# Reading a nanobody interface with HypC/HupF

The target is the hydrogenase assembly chaperone HypC/HupF from Eggerthellaceae, and the binder is a nanobody of 116 residues. Nothing here is measured in an experiment: all structures and binding effects are computational predictions.

Target sequence: MCLAIPARITEFKEGNIATVDILGVTRQISVDLTPQAMLDDYVLVHAGFAIEVVSQEDAQATLDLIDQIPELVDDME

Starting nanobody: QVQLQESGGGLVQPGGSLRLSCAASGDTSSIDGMGWYRQSPGKQRELVATINSKGDTYHVYSVKGRFTISRENAKNAWYLQMNSLKPEDTGVYYCHARYGPSSYSWGQGTQVTVSS

In silico complex, binder last:
Amino acid sequence: MCLAIPARITEFKEGNIATVDILGVTRQISVDLTPQAMLDDYVLVHAGFAIEVVSQEDAQATLDLIDQIPELVDDME
Amino acid sequence: QVQLQESGGGLVQPGGSLRLSCAASGDTSSIDGMGWYRQSPGKQRELVATINSKGDTYHVYSVKGRFTISRENAKNAWYLQMNSLKPEDTGVYYCHARYGPSSYSWGQGTQVTVSS
Repeated sequence: MCLAIPARITEFKEGNIATVDILGVTRQISVDLTPQAMLDDYVLVHAGFAIEVVSQEDAQATLDLIDQIPELVDDME
Repeated sequence: QVQLQESGGGLVQPGGSLRLSCAASGDTSSIDGMGWYRQSPGKQRELVATINSKGDTYHVYSVKGRFTISRENAKNAWYLQMNSLKPEDTGVYYCHARYGPSSYSWGQGTQVTVSS
């Protein structure tokens, strides 16, 4: 199972592109699918797109789970 | 639910100014982010400026220094001050409000035309 990873939006760019922090790594992703996304929001990222905006609490819970069970970010069922 | 109404659009000459206003009604206490988008002819709706719940603002590069988003403290109105308008700024401007990670509303849009 592929797990979408929480990422924090740190910057927006032209063309509905956002810079995000994913586990300490900076990436650029599209926010075409999540027009409600704002600076400092957490989003779930899949295939270069933000696919869902999540609350800080839900993002932190997901990050805490990843920290406890690192296999969840590997495609395990 | 939140209803949004834009105002302040119109026809203006290049170099002119407009101020767009968005008034929110309904459960406005839940709004935790606001923004302005625009749709130019033949293009998709694109972000222009946002302001989050902390008051942090973002403006896309093409409008930075010319447009300023602002909000009322009560989260029931926000504005886009547009100065030094260019023909490229022509489009339908939509206000946008978020009131949860999956909950957001669009206004109906207001036309801005920059033409001599």

Residues are numbered sequentially along each chain, not by an antibody scheme.

The starting design meets the target with its framework and two loops. Framework residues Arg45, Leu47, Val60, Tyr61 and Ser62 run alongside the target's Phe12, Glu14 and Asn16, largely through backbone hydrogen bonds, while Tyr37 and Trp106 meet the target's Pro35. CDR2 faces the target's Phe12 and its stretch from Met38 to Asp40. CDR3 covers the target's loop at Pro35 and Gln36, pairs with its Asp41, and reaches its Val53, Val54 and Ser55.

Every swap below is in the nanobody, and each mutant is made from and compared with the best design so far.

## P101L

Pro101 in CDR3 rests against the target's Val53, Val54 and Ser55, and its backbone hydrogen-bonds to Gln36. Swapping it for leucine is predicted to improve binding, and Leu101 is carried forward. The contacts stay the same, so they do not explain the gain. Leucine may fit the valines better, or free the loop from proline's rigid ring.

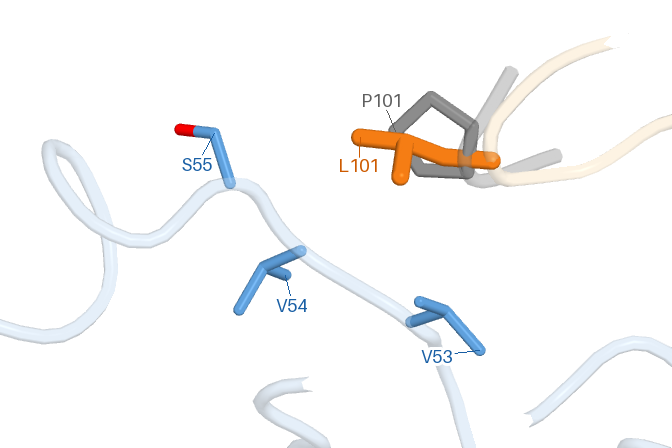
P101L beside the target's Val53, Val54 and Ser55, with the old side chain gray, the new one orange and target residues blue. These views use one predicted model apiece and draw its polar contacts as dashes; the text follows the consensus of the predictions, so the two can differ.

## R98V, L101G and S102Y

In CDR3, Arg98 forms a salt bridge with the target's Asp41, hydrogen-bonds to the backbone of Gln36, and lies against Gln36 and Met38. Leu101 covers the valine patch, and Ser102 grazes Gln36. This mutant ranks far lower and has no reliable docked position. Losing both a charge pair and a hydrophobic side chain could explain that, but the three swaps cannot be separated.

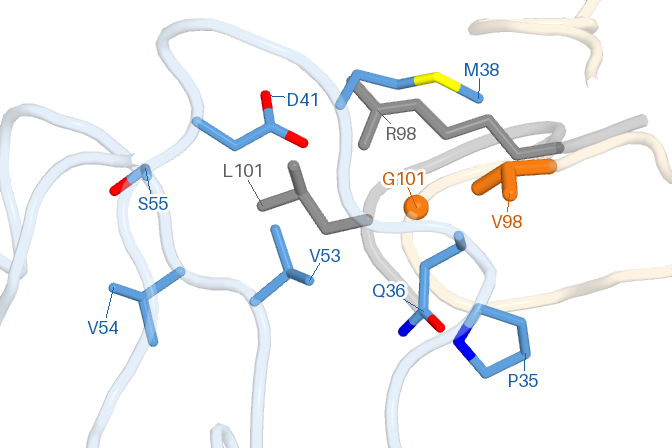
R98V and L101G, overlaid on the earlier pose, with the target's Gln36, Met38, Asp41 and Val53.

## G33P

Gly33 in CDR1 only brushes the target's Met38. With proline here, predicted affinity decreases sharply and the complex becomes uncertain. A residue with so little contact probably matters through shape: proline adds bulk and restricts the backbone where glycine does neither.

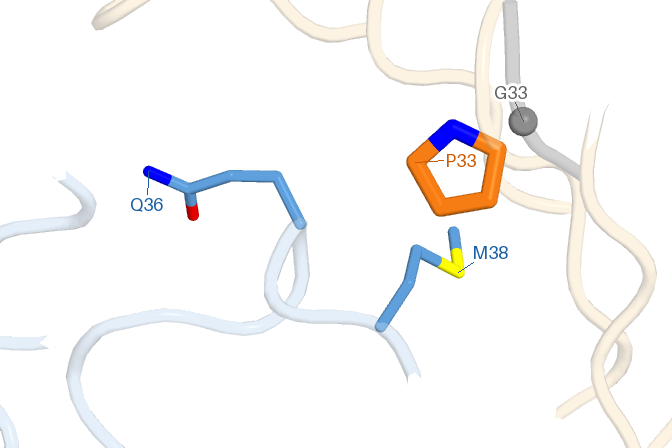
G33P, overlaid on the earlier pose, near the target's Gln36 and Met38.

## R98Y

This time Arg98, the partner of the target's Asp41, Gln36 and Met38, changes alone. The tyrosine mutant is predicted to bind much more weakly, with no trustworthy pose. Tyrosine can pack and hydrogen-bond but has no positive charge, which suggests that the salt bridge is important.

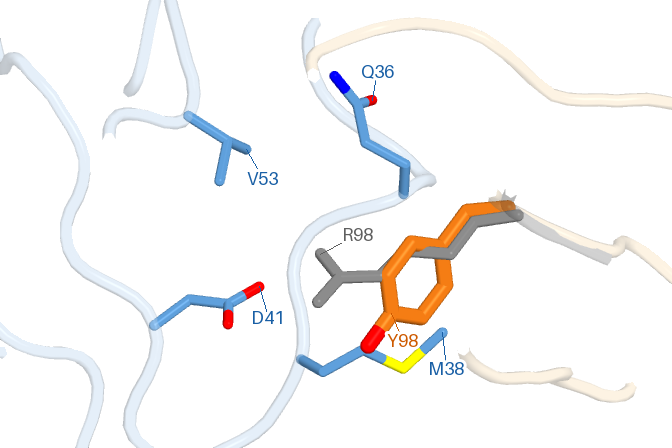
R98Y, overlaid on the earlier pose, with the target's Gln36, Met38, Asp41 and Val53.

## T50S and I51Q

In CDR2, Thr50 leans on the target's Met38, which Ile51 scarcely reaches. The mutant ranks higher, and both swaps are kept. Ser50 has no stable target contact and Gln51 remains marginal. Elsewhere, the binder's Tyr58 loses contact with the target's Glu11, and Arg98 with Met38. These losses offer no explanation for the gain, and neither swap can be credited alone.

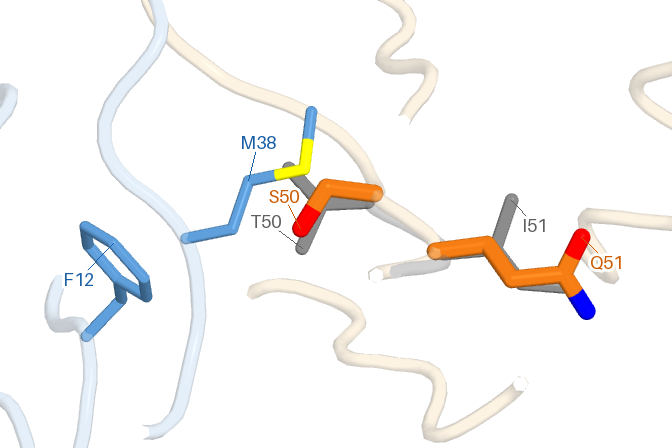
T50S and I51Q near the target's Phe12 and Met38.

## L101F and Y104E

Leu101 sits on the target's valine patch, while Tyr104, also in CDR3, lies over the target's Pro35 and Gln36. Together these swaps are predicted to impair binding. Phe101 keeps leucine's contacts and Arg98 regains Met38, but Glu104 hardly reaches either of tyrosine's partners. Losing the ring at 104 is a plausible cause, though phenylalanine may contribute.

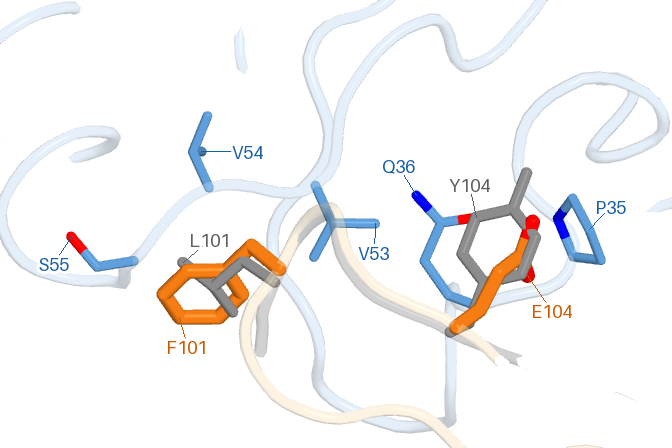
L101F and Y104E with the target's Pro35, Gln36, Val53, Val54 and Ser55.

## L101V and Y104D

The same two residues, over the target's valines and its Pro35 loop, now give way to shorter ones. Predicted affinity decreases. Val101 touches only Val53 and loses the backbone hydrogen bond to Gln36, while Asp104 just skims Gln36. Both side chains seem too short to cover their patches.

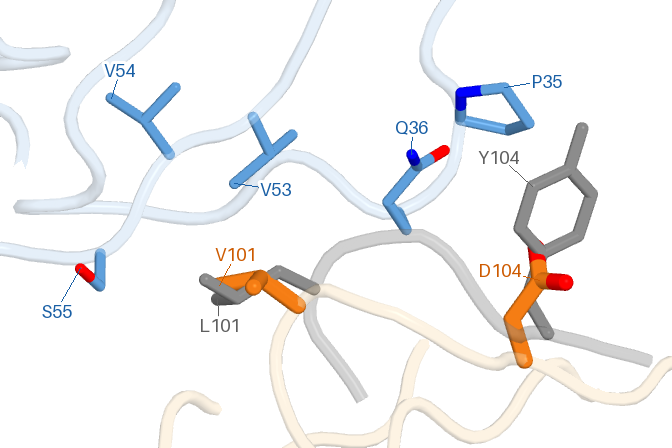
L101V and Y104D with the target's Pro35, Gln36, Val53, Val54 and Ser55.

## K54I and Y58R

In CDR2, Lys54 is at this stage only loosely in touch with the target's Asp40. Tyr58 contacts the target's Phe12 and Leu39 and hydrogen-bonds to the backbone of Phe12. The pair of swaps is predicted to diminish binding greatly, leaving the docking unresolved. One removes a positive charge near an acid and the other puts one beside hydrophobic residues, so either could be responsible.

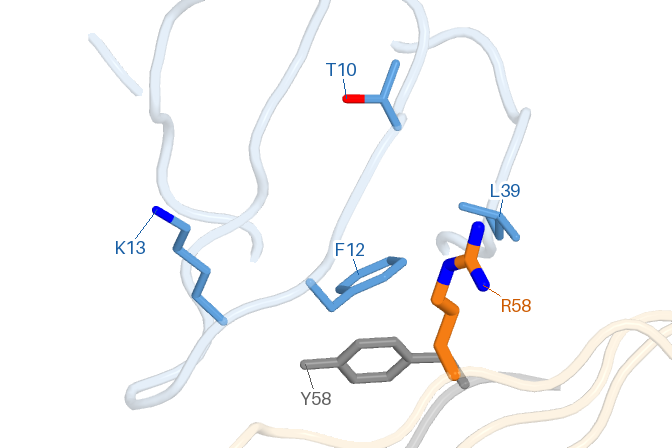
Y58R with the target's Thr10, Phe12, Lys13 and Leu39.

## Y58L and L101S

Tyr58 lies against the target's Phe12 and Leu39, and Leu101 against Val53, Val54 and Ser55. This mutant ranks lower. Leu58 keeps only the packing with Phe12. Ser101 keeps the backbone bond to Gln36 but touches only Val53 in its patch, while Arg98 regains Met38. Thinner coverage may be the cost, but its division between the two sites is unknown.

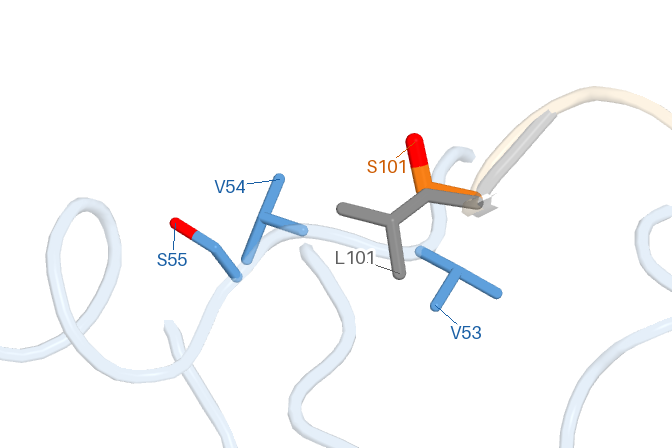
L101S beside the target's Val53, Val54 and Ser55.

## N52F and R98N

Asn52 in CDR2 touches the target's Met38 and hydrogen-bonds to the backbone of Leu39, while Arg98 holds Gln36 and Asp41. Predicted affinity decreases steeply, and no dependable pose emerges. Phenylalanine cannot supply a side-chain hydrogen bond, and asparagine cannot form a salt bridge, so two polar anchors are probably lost together.

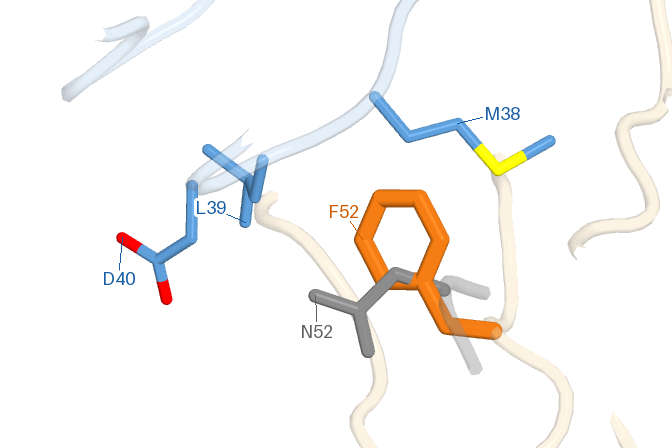
N52F, overlaid on the earlier pose, with the target's Met38, Leu39 and Asp40.

## Y58N

Tyr58, with its contacts to the target's Phe12 and Leu39 and its bond to the Phe12 backbone, now changes alone. Asparagine is predicted to boost binding and is carried forward. Asn58 still touches both residues, though without the hydrogen bond in this model, and Arg98 regains Met38. The site evidently needs no aromatic ring, and a compact polar residue may let the surfaces settle together better.

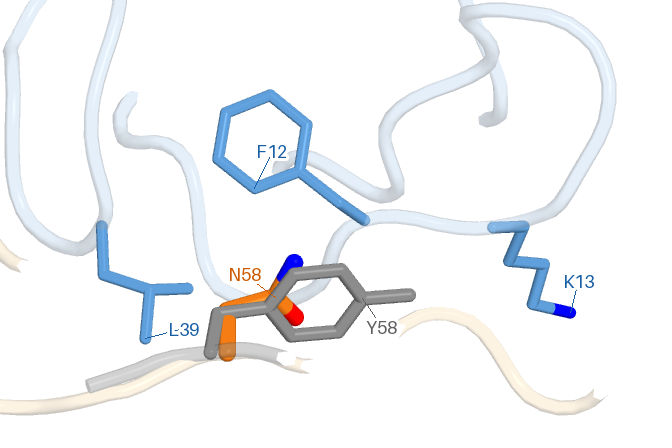
Y58N with the target's Phe12, Lys13 and Leu39.

## M34L, H96F and L101D

Met34 in CDR1 is at the fringe of the target's Met38. In CDR3, His96 meets the target's Pro35 and Gln36, and Leu101 the valine patch. Predicted binding is essentially unchanged, and the swaps are not kept. Leu34 stays peripheral, and Phe96 adds contact with Met38. Asp101 loses Val54 but keeps Val53 and the bond to Gln36, and it hydrogen-bonds to the backbone of Ser55. Gains and losses may cancel, so position 101 need not always be hydrophobic.

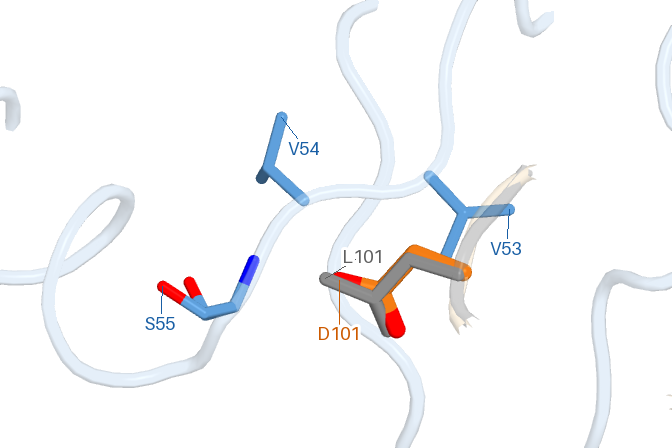
L101D beside the target's Val53, Val54 and Ser55.

## G33Y

Gly33, at the edge of the target's Met38, now takes a large aromatic side chain. The mutant ranks far lower, and its placement on the target is unreliable. Since proline and tyrosine are both costly, this position probably needs glycine's small size or its backbone freedom.

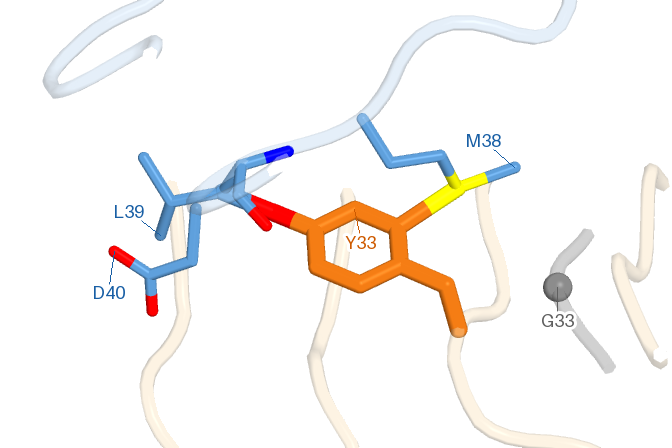
G33Y near the target's Met38, Leu39 and Asp40.

## S50T, R98M and Y104F

Ser50 makes slight contact with the target's Met38, Arg98 bridges to Asp41, and Tyr104 covers Pro35 and Gln36. The combination is predicted to impair binding severely, and no convincing complex forms. The swaps at 50 and 104 are conservative, so suspicion falls on methionine, which has much of arginine's length but none of its charge.

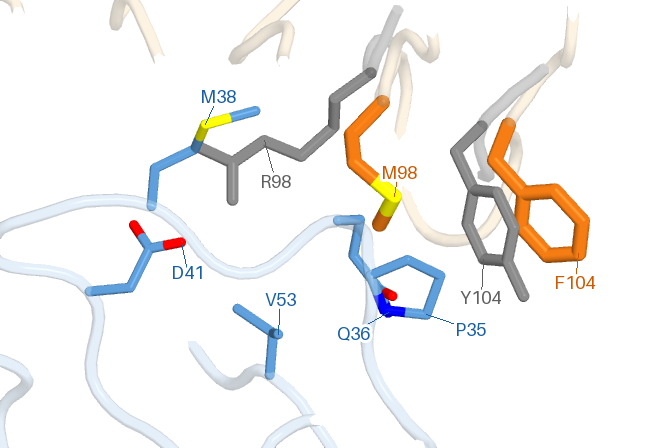
R98M and Y104F, overlaid on the earlier pose, with the target's Pro35, Gln36, Met38 and Asp41.

## N52L and Y104E

Asn52 bonds to the backbone of the target's Leu39, and Tyr104 rests on Pro35 and Gln36. This mutant is predicted to bind far more weakly, with its pose in doubt. Glu104 appeared earlier in a mutant that still docked, which points toward Leu52, similar to asparagine in size but unable to hydrogen-bond. The backgrounds differ, however, so this is only an inference.

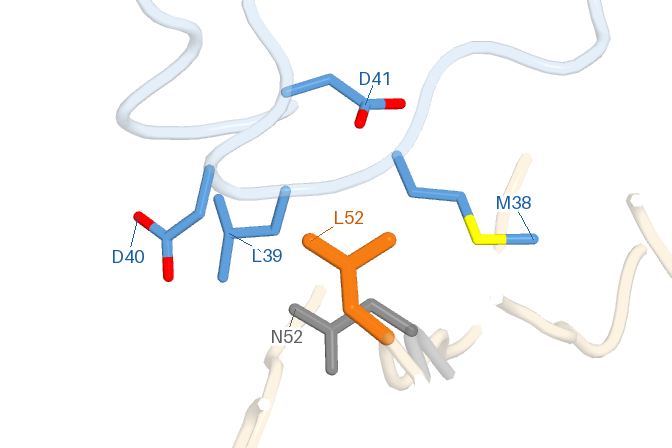
N52L with the target's Met38, Leu39, Asp40 and Asp41.

## N52D, S102V and Y104L

Asn52 meets the target's Met38 and Leu39, Ser102 grazes Gln36, and Tyr104 covers Pro35 and Gln36. There is a large decrease in predicted affinity, and the binder finds no well-defined position. Aspartate keeps asparagine's shape but loses its hydrogen-bond donor and brings negative charge near the target's Asp40. The two CDR3 swaps may share the cost.

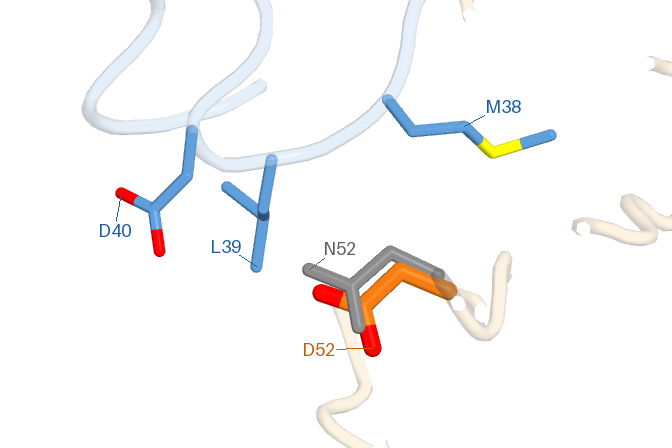
N52D, overlaid on the earlier pose, with the target's Met38, Leu39 and Asp40.

## R98Y with the revised CDR2

Arg98 still engages the target's Gln36, Met38 and Asp41, but the design now carries Ser50, Gln51 and Asn58. Tyrosine again ranks far lower, with no credible docking. The CDR2 changes apparently cannot make up for losing arginine.

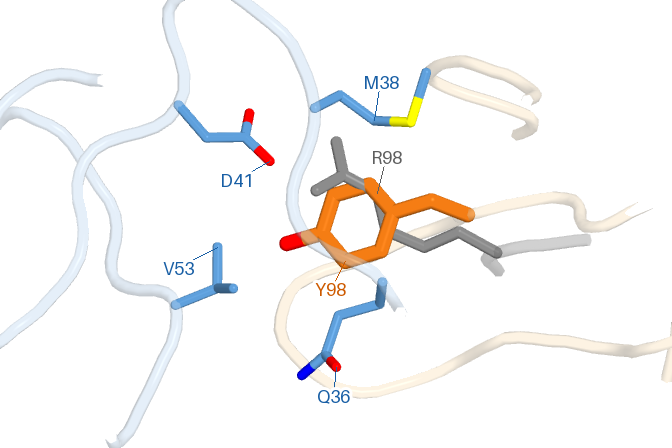
R98Y with the target's Gln36, Met38, Asp41 and Val53.

## N58T

Asn58 touches the target's Phe12 and Leu39. With threonine the design ranks about the same, so asparagine stays. Thr58 contacts only Phe12, which suggests that the Leu39 contact is dispensable and that more than one small polar residue suits this site.

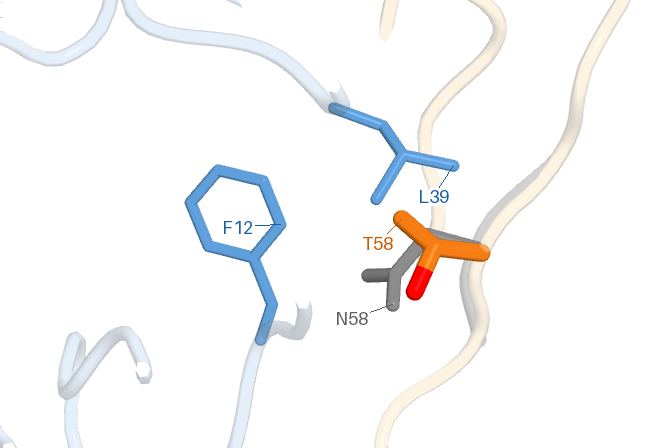
N58T with the target's Phe12 and Leu39.

## S29L, S50T and Y104H

Ser29 in CDR1 has no lasting target contact, Ser50 brushes the target's Met38, and Tyr104 lies on Pro35 and Gln36. The mutant is predicted to bind more tightly, and all three swaps are kept. Leu29 stays clear of the target, the restored Thr50 now meets Phe12, and His104 keeps tyrosine's contacts, while the binder's Tyr37 loses its packing against Pro35. The added contact or the smaller ring may help, but no swap is isolated.

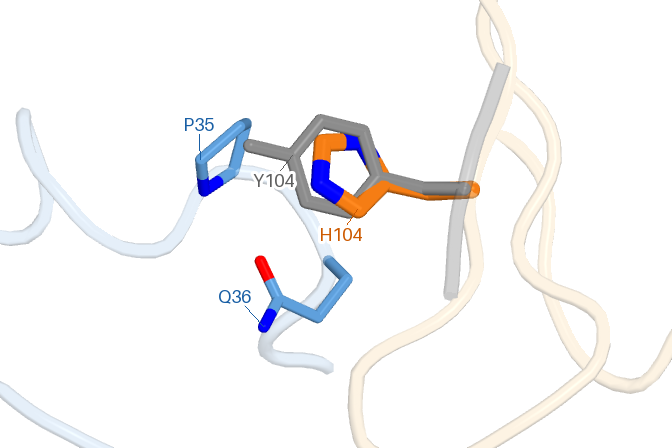
Y104H with the target's Pro35 and Gln36.

## The final design

That last mutant is the best overall. It ranks far higher than the start, and its interface is predicted with confidence. It carries S29L, I51Q, Y58N, P101L and Y104H, with position 50 back to threonine. In this model, Asn58 also hydrogen-bonds to the backbone of the target's Phe12.

Final nanobody: QVQLQESGGGLVQPGGSLRLSCAASGDTLSIDGMGWYRQSPGKQRELVATQNSKGDTNHVYSVKGRFTISRENAKNAWYLQMNSLKPEDTGVYYCHARYGLSSHSWGQGTQVTVSS

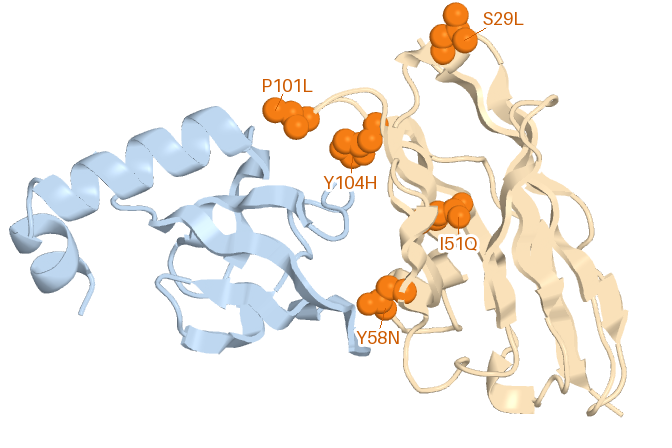
The final complex, with the target pale blue, the binder pale orange and side chains that differ from the start as orange spheres.

## What this target wants from a binder

The predictions favor keeping the binder's Arg98 opposite the target's Asp41, and Asn52 against the backbone of Leu39. Every mutant that replaces either ranks far lower, although only arginine is tested alone. They also favor glycine at 33, despite its minimal contact.

At 101, the predictions prefer leucine to proline over the target's Val53, Val54 and Ser55, though aspartate is tolerated in one combination. At 104 they favor a ring, histidine or tyrosine, over Pro35 and Gln36. At 58 they favor a small polar residue, asparagine or threonine, beside Phe12. The framework's hydrogen bonds to the target's Glu14, Asn16 and Pro35 are present in both the first and final designs, but their importance is untested.

The changes to avoid, on these predictions, are an uncharged residue at 98 and proline or a bulky residue at 33. With less certainty, because the evidence comes from combined swaps, the same goes for hydrophobic or acidic residues at 52, acids at 104, and K54I together with Y58R.